# Mutating a minibinder against an AbiEii/AbiGii toxin

The target is a nucleotidyl transferase of the AbiEii/AbiGii toxin family, from Microbacteriaceae.

Target sequence: MIEGLRDLVSRLRGIGQPSRIQIVGGAAIALTLNEHRSATADIDGPVSPPGVVLALAEQIASERNWRSDWLNDAAAQFVPSGYGRSAGWLTIYDADGVTVQVADAETLLAMKVFAAQKRGRRELEDLEVLIPAIGLTTVDEVEELFESFYPGDELTPRTASIIQAVLNLHSPKPPAPPRPDLGQ

Starting binder: SGFERRAAGMTDGELRRDQAMYAALLQHLLTSPRVGDPETQRQIATVRRRLAILQREIERLARERQ

Structure prediction before any mutation:
């Protein structure tokens, strides 16, 4: 994960391409919140410009015999960017017009809740990290945060029950990992 | 609902900010090519309920100032 990201950043700087890589999902949690989270299969999020960034990522994958989608923008369409609260970003690298950002904990939680409503149990581990990291203590607080990012949506009873189960089991949490070294 | 309880605790500025946002969102949903989709219709219903709640709370605060 980090090795591929360092290579991509190096190539983008080498061709002088102004670019932005924004990371969401499990990779974002692993990079900023939970040093114990196992490595994810992919890095996912909005990239700009998508053609150049994704083409270089594919080239890296070909050279290293990695999955072609180790870096992808599949989640970009789900990033809050409409009529509600905008996604928050933490910059973890910024040099020569190339920036790498990670969604903040509140944005990640809202996106996880959004995904959990469609997929269910896969999201439980990350909710267990994010909810205490933000300091939320009630389902109502999580609902309010979710609705602030996705104002046309409501928590389902199933998702509310999952969130309550997480709240019943957890207290505040372990230290964040060190900032990743993406090079000069 | 949780939204109704939270709206009851909002200031006039917060209520009007949310009202403006939900009004814009409603217009977007109503003019969407996907307006016929069940998911879009559920979103429209949610937004309409929230606009009604916000309007009630705005009127309550206005009465309290008289």
């Amino acid at each position: 994960m980090i090795e591929g990201l360092r290579d991509l950043v190096s190539r983008l700087r080498g061709i002088g391409q102004p670019s932005r890589i924004q990371i969401v999902g499990g990779a974002a949690i692993a990079l900023t919140l939970n040093e114990h989270r196992s490595a994810t299969a992919d890095i996912d999020g909005p990239v700009s410009p998508p053609g150049v960034v994704l083409a270089l990522a594919e080239q890296i994958a070909s050279e290293r015999n990695w999955r072609s989608d180790w870096l992808n923008d599949a989640a970009a369409q789900f990033v809050p960017s409409g009529y509600g609260r905008s996604a928050g970003w933490l910059t973890i690298y910024d040099a020569d017009g190339v920036t790498v950002q990670v969604a903040d904990a509140e944005t990640l939680l809202a996106m996880k809740v959004f995904a959990a409503q469609k997929r269910g149990r896969r999201e439980l581990e990350d909710l267990e990290v994010l909810i205490p990291a933000i300091g939320l203590t009630t389902v109502d607080e999580v609902e309010e945060l979710f609705e602030s990012f996705y104002p046309g949506d409501e928590l389902t009873p199933r998702t509310a029950s999952i969130i309550q189960a997480v709240l019943n089991l957890h207290s505040p949490k372990p230290p964040a990992p060190p900032r990743p070294d993406l090079g000069q | 609902s949780g939204f109704e309880r939270r709206a009851a605790g909002m200031t006039d500025g917060e209520l009007r900010r949310d009202q403006a946002m939900y009004a814009a969102l409603l217009q977007h949903l109503l003019t969407s090519p996907r307006v016929g989709d069940p998911e879009t219709q559920r979103q429209i219903a949610t937004v309409r309920r929230r606009l009604a709640i916000l309007q009630r709370e705005i009127e309550r605060l206005a009465r309290e100032r008289q």

Every structure and effect on binding here is predicted by a model that scores the interface, and none is measured.

## 1. What does M21H/L25R do?

This variant is far inferior by the score to the starting design, which remains our reference. In the reference, M21 and L25 on binder helix 2 rest against the target's Y83 and P151. With histidine and arginine there, the model cannot place the binder reliably, suggesting that these two target rings prefer nonpolar neighbors.

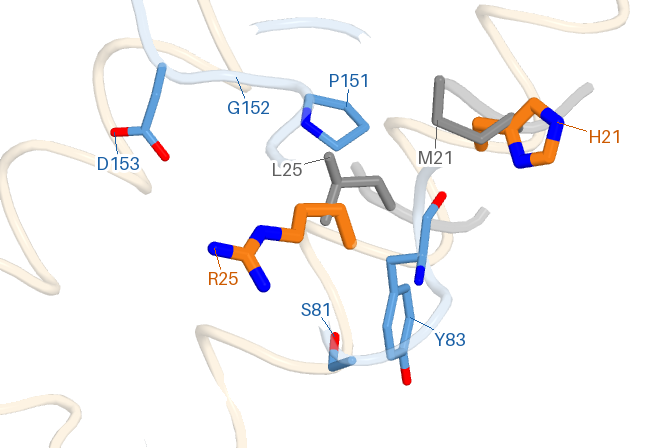
M21H/L25R near target Y83 and P151, with old side chains in gray, new ones in orange and target residues in blue. Here and below, any dashes link polar atoms that lie close in one sampled model; the text counts only contacts that most of the models share.

## 2. How does R6V/T46Y fare?

By the score, R6V/T46Y is far inferior. The reference's R6, on helix 1, forms salt bridges with target D140, E143 and E147, while its T46, on helix 3, hydrogen-bonds to target E154. The variant has no dependable pose. Valine cannot pair with acids, though the bulky tyrosine may also contribute.

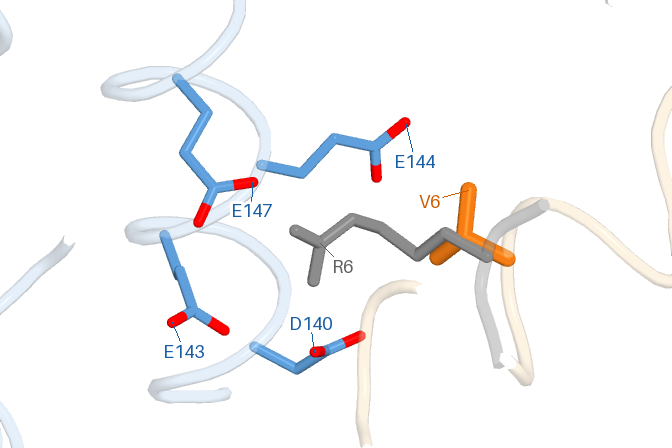
R6V, overlaid on the earlier pose, with target D140, E143, E144 and E147.

## 3. What happens with L25M/R50M?

The two methionines score as far inferior. Binder R50, on helix 3, normally pairs with target E147 and hydrogen-bonds to the backbone of target P151 and D153. Methionine can do neither, which may explain the now uncertain placement, but the change at L25 could matter too.

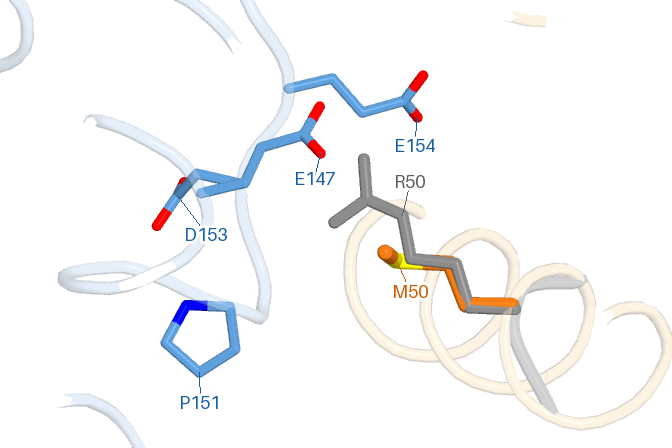
R50M, overlaid on the earlier pose, with target E147, P151 and D153.

## 4. What comes of A23S/R50K?

A23S/R50K is superior by the score, and both mutations enter the reference. Binder K50 keeps arginine's salt bridge and backbone hydrogen bonds, with less packing against target E147. Position 23, on helix 2, makes no lasting target contact before or after.

Elsewhere, binder E39 settles against target K118, and binder T46 loses its hydrogen bond to target E154. These shifts do not clearly explain the gain, and neither mutation can be credited alone.

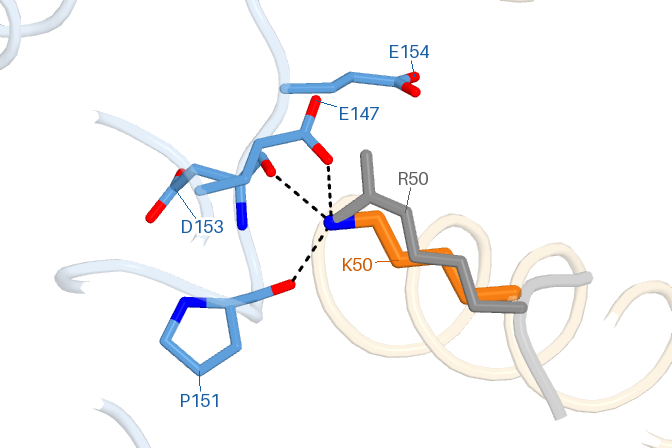
R50K beside target E147, P151 and D153.

## 5. Where does R6N/Y22I land?

It lands as far inferior by the score. Binder N6 hydrogen-bonds to target E144, but arginine's salt bridges are gone. On helix 2, I22 only grazes target P151, where tyrosine sat snugly. A new contact between binder T46 and target D153 apparently cannot make up for the lost charge and packing.

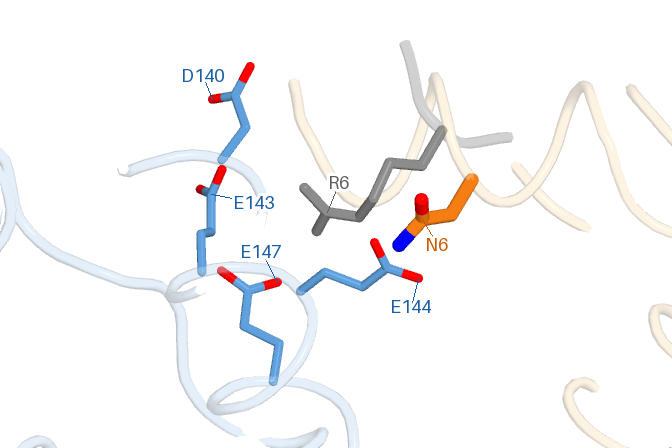
R6N beside target D140, E143, E144 and E147.

## 6. What is the effect of R6G/M21I?

The score rates R6G/M21I far inferior, and the model finds no convincing pose. Glycine removes the side chain that reaches the target's acids and can destabilize a helix. Branched isoleucine may also fit target Y83 and P151 less well than flexible methionine.

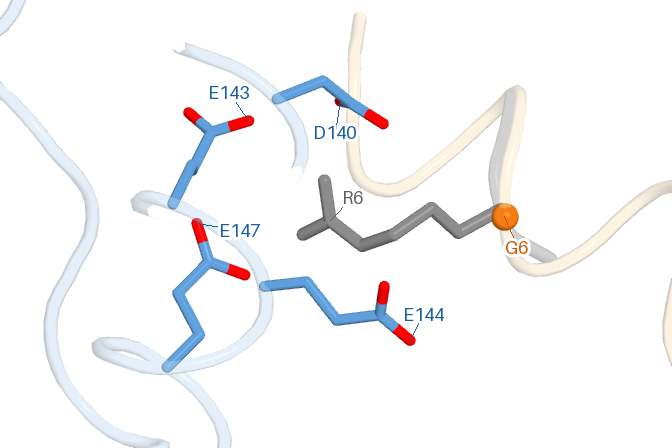
R6G, overlaid on the earlier pose, with target D140, E143, E144 and E147.

## 7. How does L25R/K50R compare?

This pair is far inferior by the score, leaving the binder's placement unresolved. Arginine at 50 already fits in the starting design, so suspicion falls more on L25R, which again puts a charge where leucine meets target Y83 and P151.

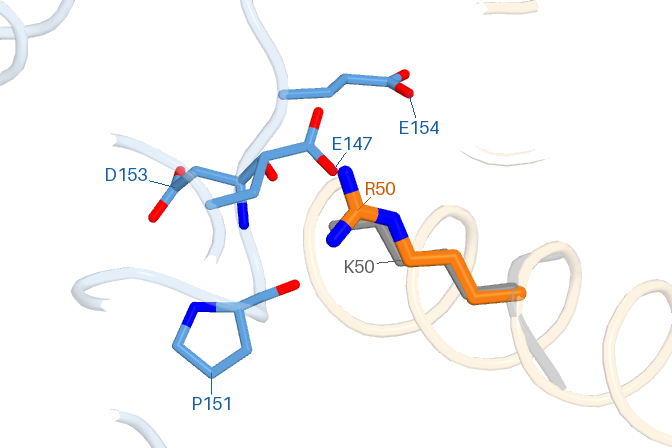
K50R, overlaid on the earlier pose, with target E147, P151 and D153.

## 8. What follows from R6K/R49N?

R6K/R49N proves far inferior by the score. Binder K6 keeps the positive charge yet loses the salt bridges and merely brushes target E144. Arginine's broad, forked tip may be needed to span several acids. On helix 3, R49's salt bridge to target E154 also disappears, and asparagine finds no stable partner.

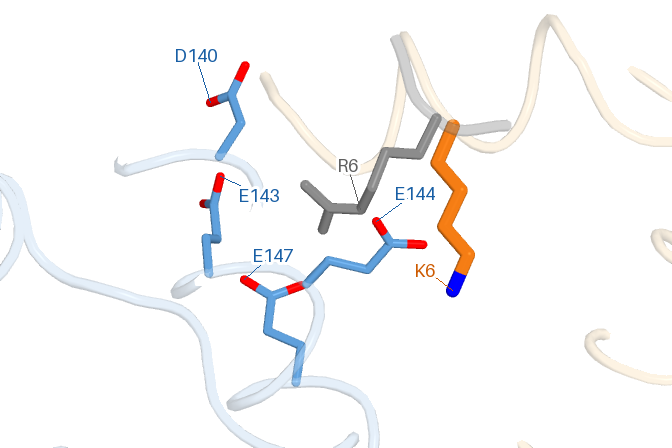
R6K beside target D140, E143, E144 and E147.

## 9. What about L25K/E39Q?

By the score, this variant is far inferior, and no reliable pose emerges. Lysine brings a charge to the binder's nonpolar contact with target Y83 and P151. Glutamine, on helix 3, removes the charge that lets the reference's E39 form a salt bridge with target K118. Either could be responsible.

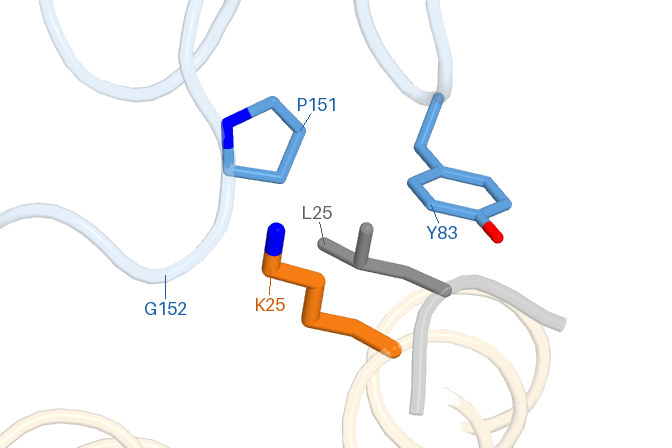
L25K beside target Y83, P151 and G152.

## 10. What does T46I/R49D change?

T46I/R49D scores as far inferior, and the binder adopts a different pose. Both original residues touch target E154, whereas I46 just skims target Q59 and D49 has no consistent contact. An aspartate facing E154 would be repelled, plausibly encouraging the move.

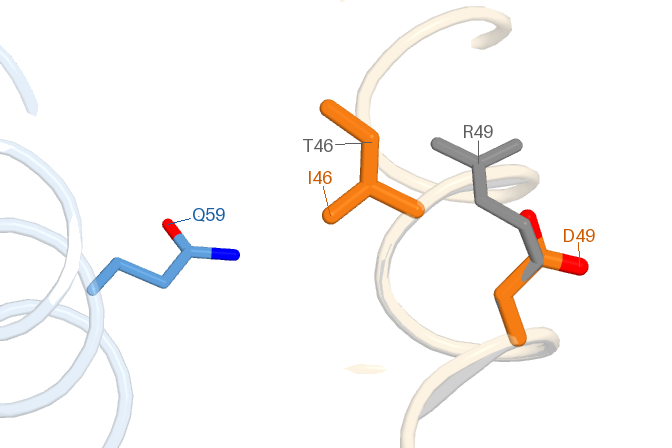
T46I/R49D with target Q59, the old binder overlaid on the new pose.

## 11. How does T46S/K50R turn out?

It turns out far inferior by the score. Serine lacks a methyl group of binder T46, which leans on target E154, and arginine enlarges the side chain facing target E147. The model cannot settle on a pose, and the contacts do not explain so large an effect from such mild mutations.

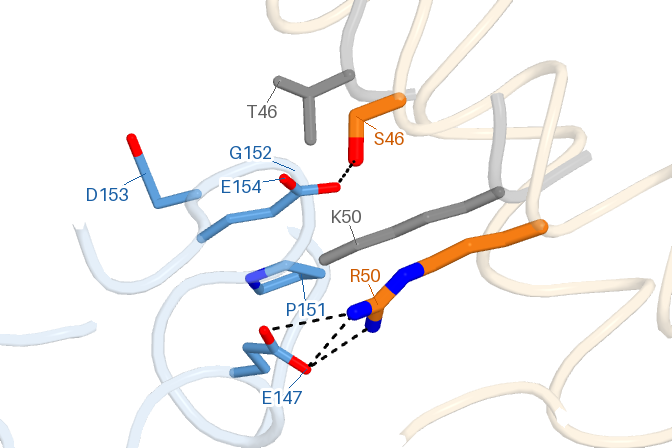
T46S/K50R beside target E147, P151, D153 and E154.

## 12. What results from E39Y/L54V?

The score rates E39Y/L54V superior, so both helix 3 mutations are carried forward. Binder position 39 trades its salt bridge with target K118 for packing and a hydrogen bond with target D153. Tyrosine may suit this spot because it can donate a hydrogen bond to an acid that glutamate would repel. Neither L54 nor V54 steadily touches the target, although an indirect contribution remains possible.

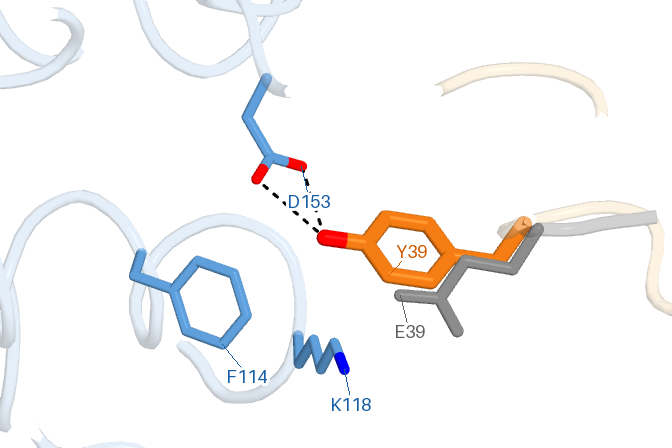
E39Y beside target F114, K118 and D153.

## 13. Where does M21Q/K50R stand?

Against the updated reference, M21Q/K50R is far inferior by the score. Binder Q21 stays against target Y83 but loses P151, while binder R50 retains lysine's polar contacts and adds packing on target E147. The lost nonpolar contact is the more visible explanation, though arginine may carry its own cost.

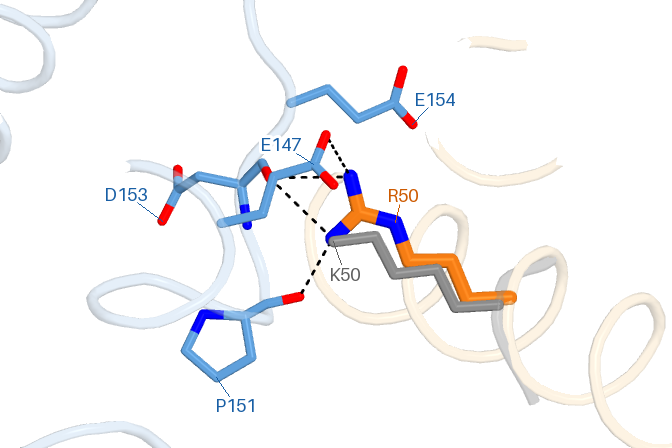
K50R beside target E147, P151 and D153.

## 14. What does R6Y/T46K bring?

This variant comes out far inferior by the score, with no trustworthy pose. Tyrosine cannot replace the salt bridges of binder R6. Lysine might attract target E154, but it is much longer than the threonine now nestled against target G152 and E154.

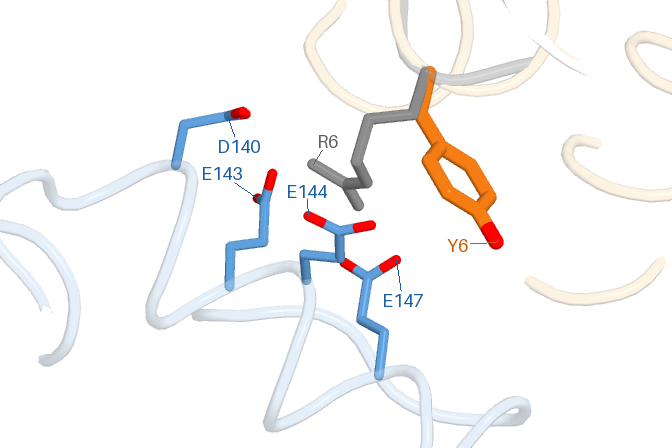
R6Y, overlaid on the earlier pose, with target D140, E143, E144 and E147.

## 15. How does R5K/Q43H perform?

R5K/Q43H is far inferior by the score. On helix 3, H43 packs against target G152 and D153, which glutamine hardly reaches, and hydrogen-bonds to the G152 backbone. Binder R42 also gains a salt bridge with D153.

However, positions 5 and 6 on helix 1 both lose their salt bridges to target D140, and binder Y39 lets go of D153. These losses seem to outweigh the new contacts.

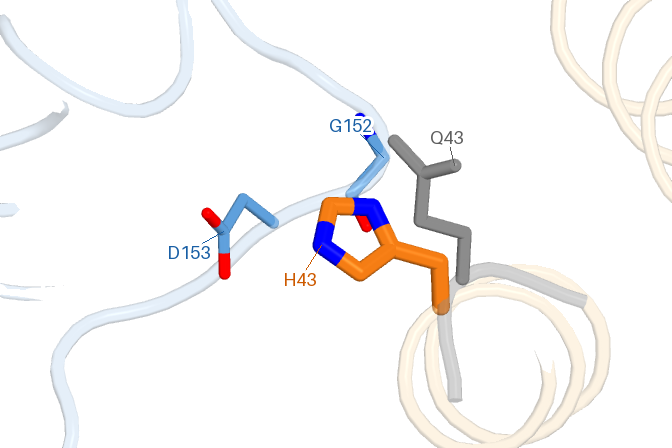
Q43H beside target G152 and D153.

## 16. What happens with R5E/Q43R?

By the score, R5E/Q43R is inferior. Binder R43 gains a salt bridge with target D153, but binder Y39 no longer packs there. Binder E5 puts a negative charge beside target D140, and neither it nor R6 pairs with that acid. The contacts do not explain why this variant suffers less than R5K/Q43H.

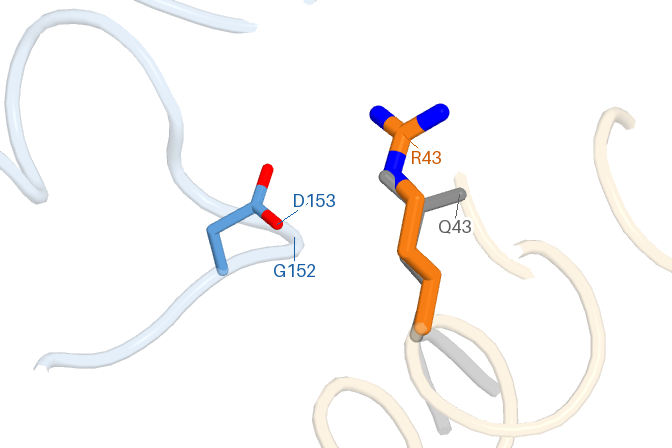
Q43R beside target G152 and D153.

## What does this target want from a binder?

The best design carries A23S/E39Y/R50K/L54V. It is far superior to the start by the score, with a confidently predicted interface.

Final binder: SGFERRAAGMTDGELRRDQAMYSALLQHLLTSPRVGDPYTQRQIATVRRKLAIVQREIERLARERQ

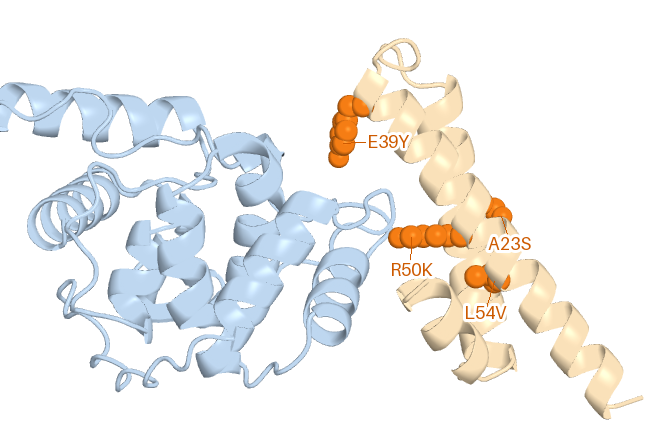
The final complex, with the target in pale blue, the binder in pale orange and side chains that differ from the start as orange spheres.

The predictions favor positive charges facing the target's acids: binder R5 at D140, R6 across D140, E143 and E147, and R49 at E154. At binder position 50 they lean toward lysine, which reaches target E147 and the backbone of P151 and D153.

They also favor nonpolar packing on helix 2. Binder M21 and L25 cover target Y83 and P151, supported by the binder's Y22, A24 and H28. Along the target's G152 to E154 loop, the preferred design offers tyrosine at 39 and a compact threonine at 46.

The predictions argue against replacing R6, even with lysine, placing polar or charged residues at 21 or 25, and removing positive charge at 5, 49 or 50. Because every variant changes two residues, each of these preferences is an inference from paired mutations.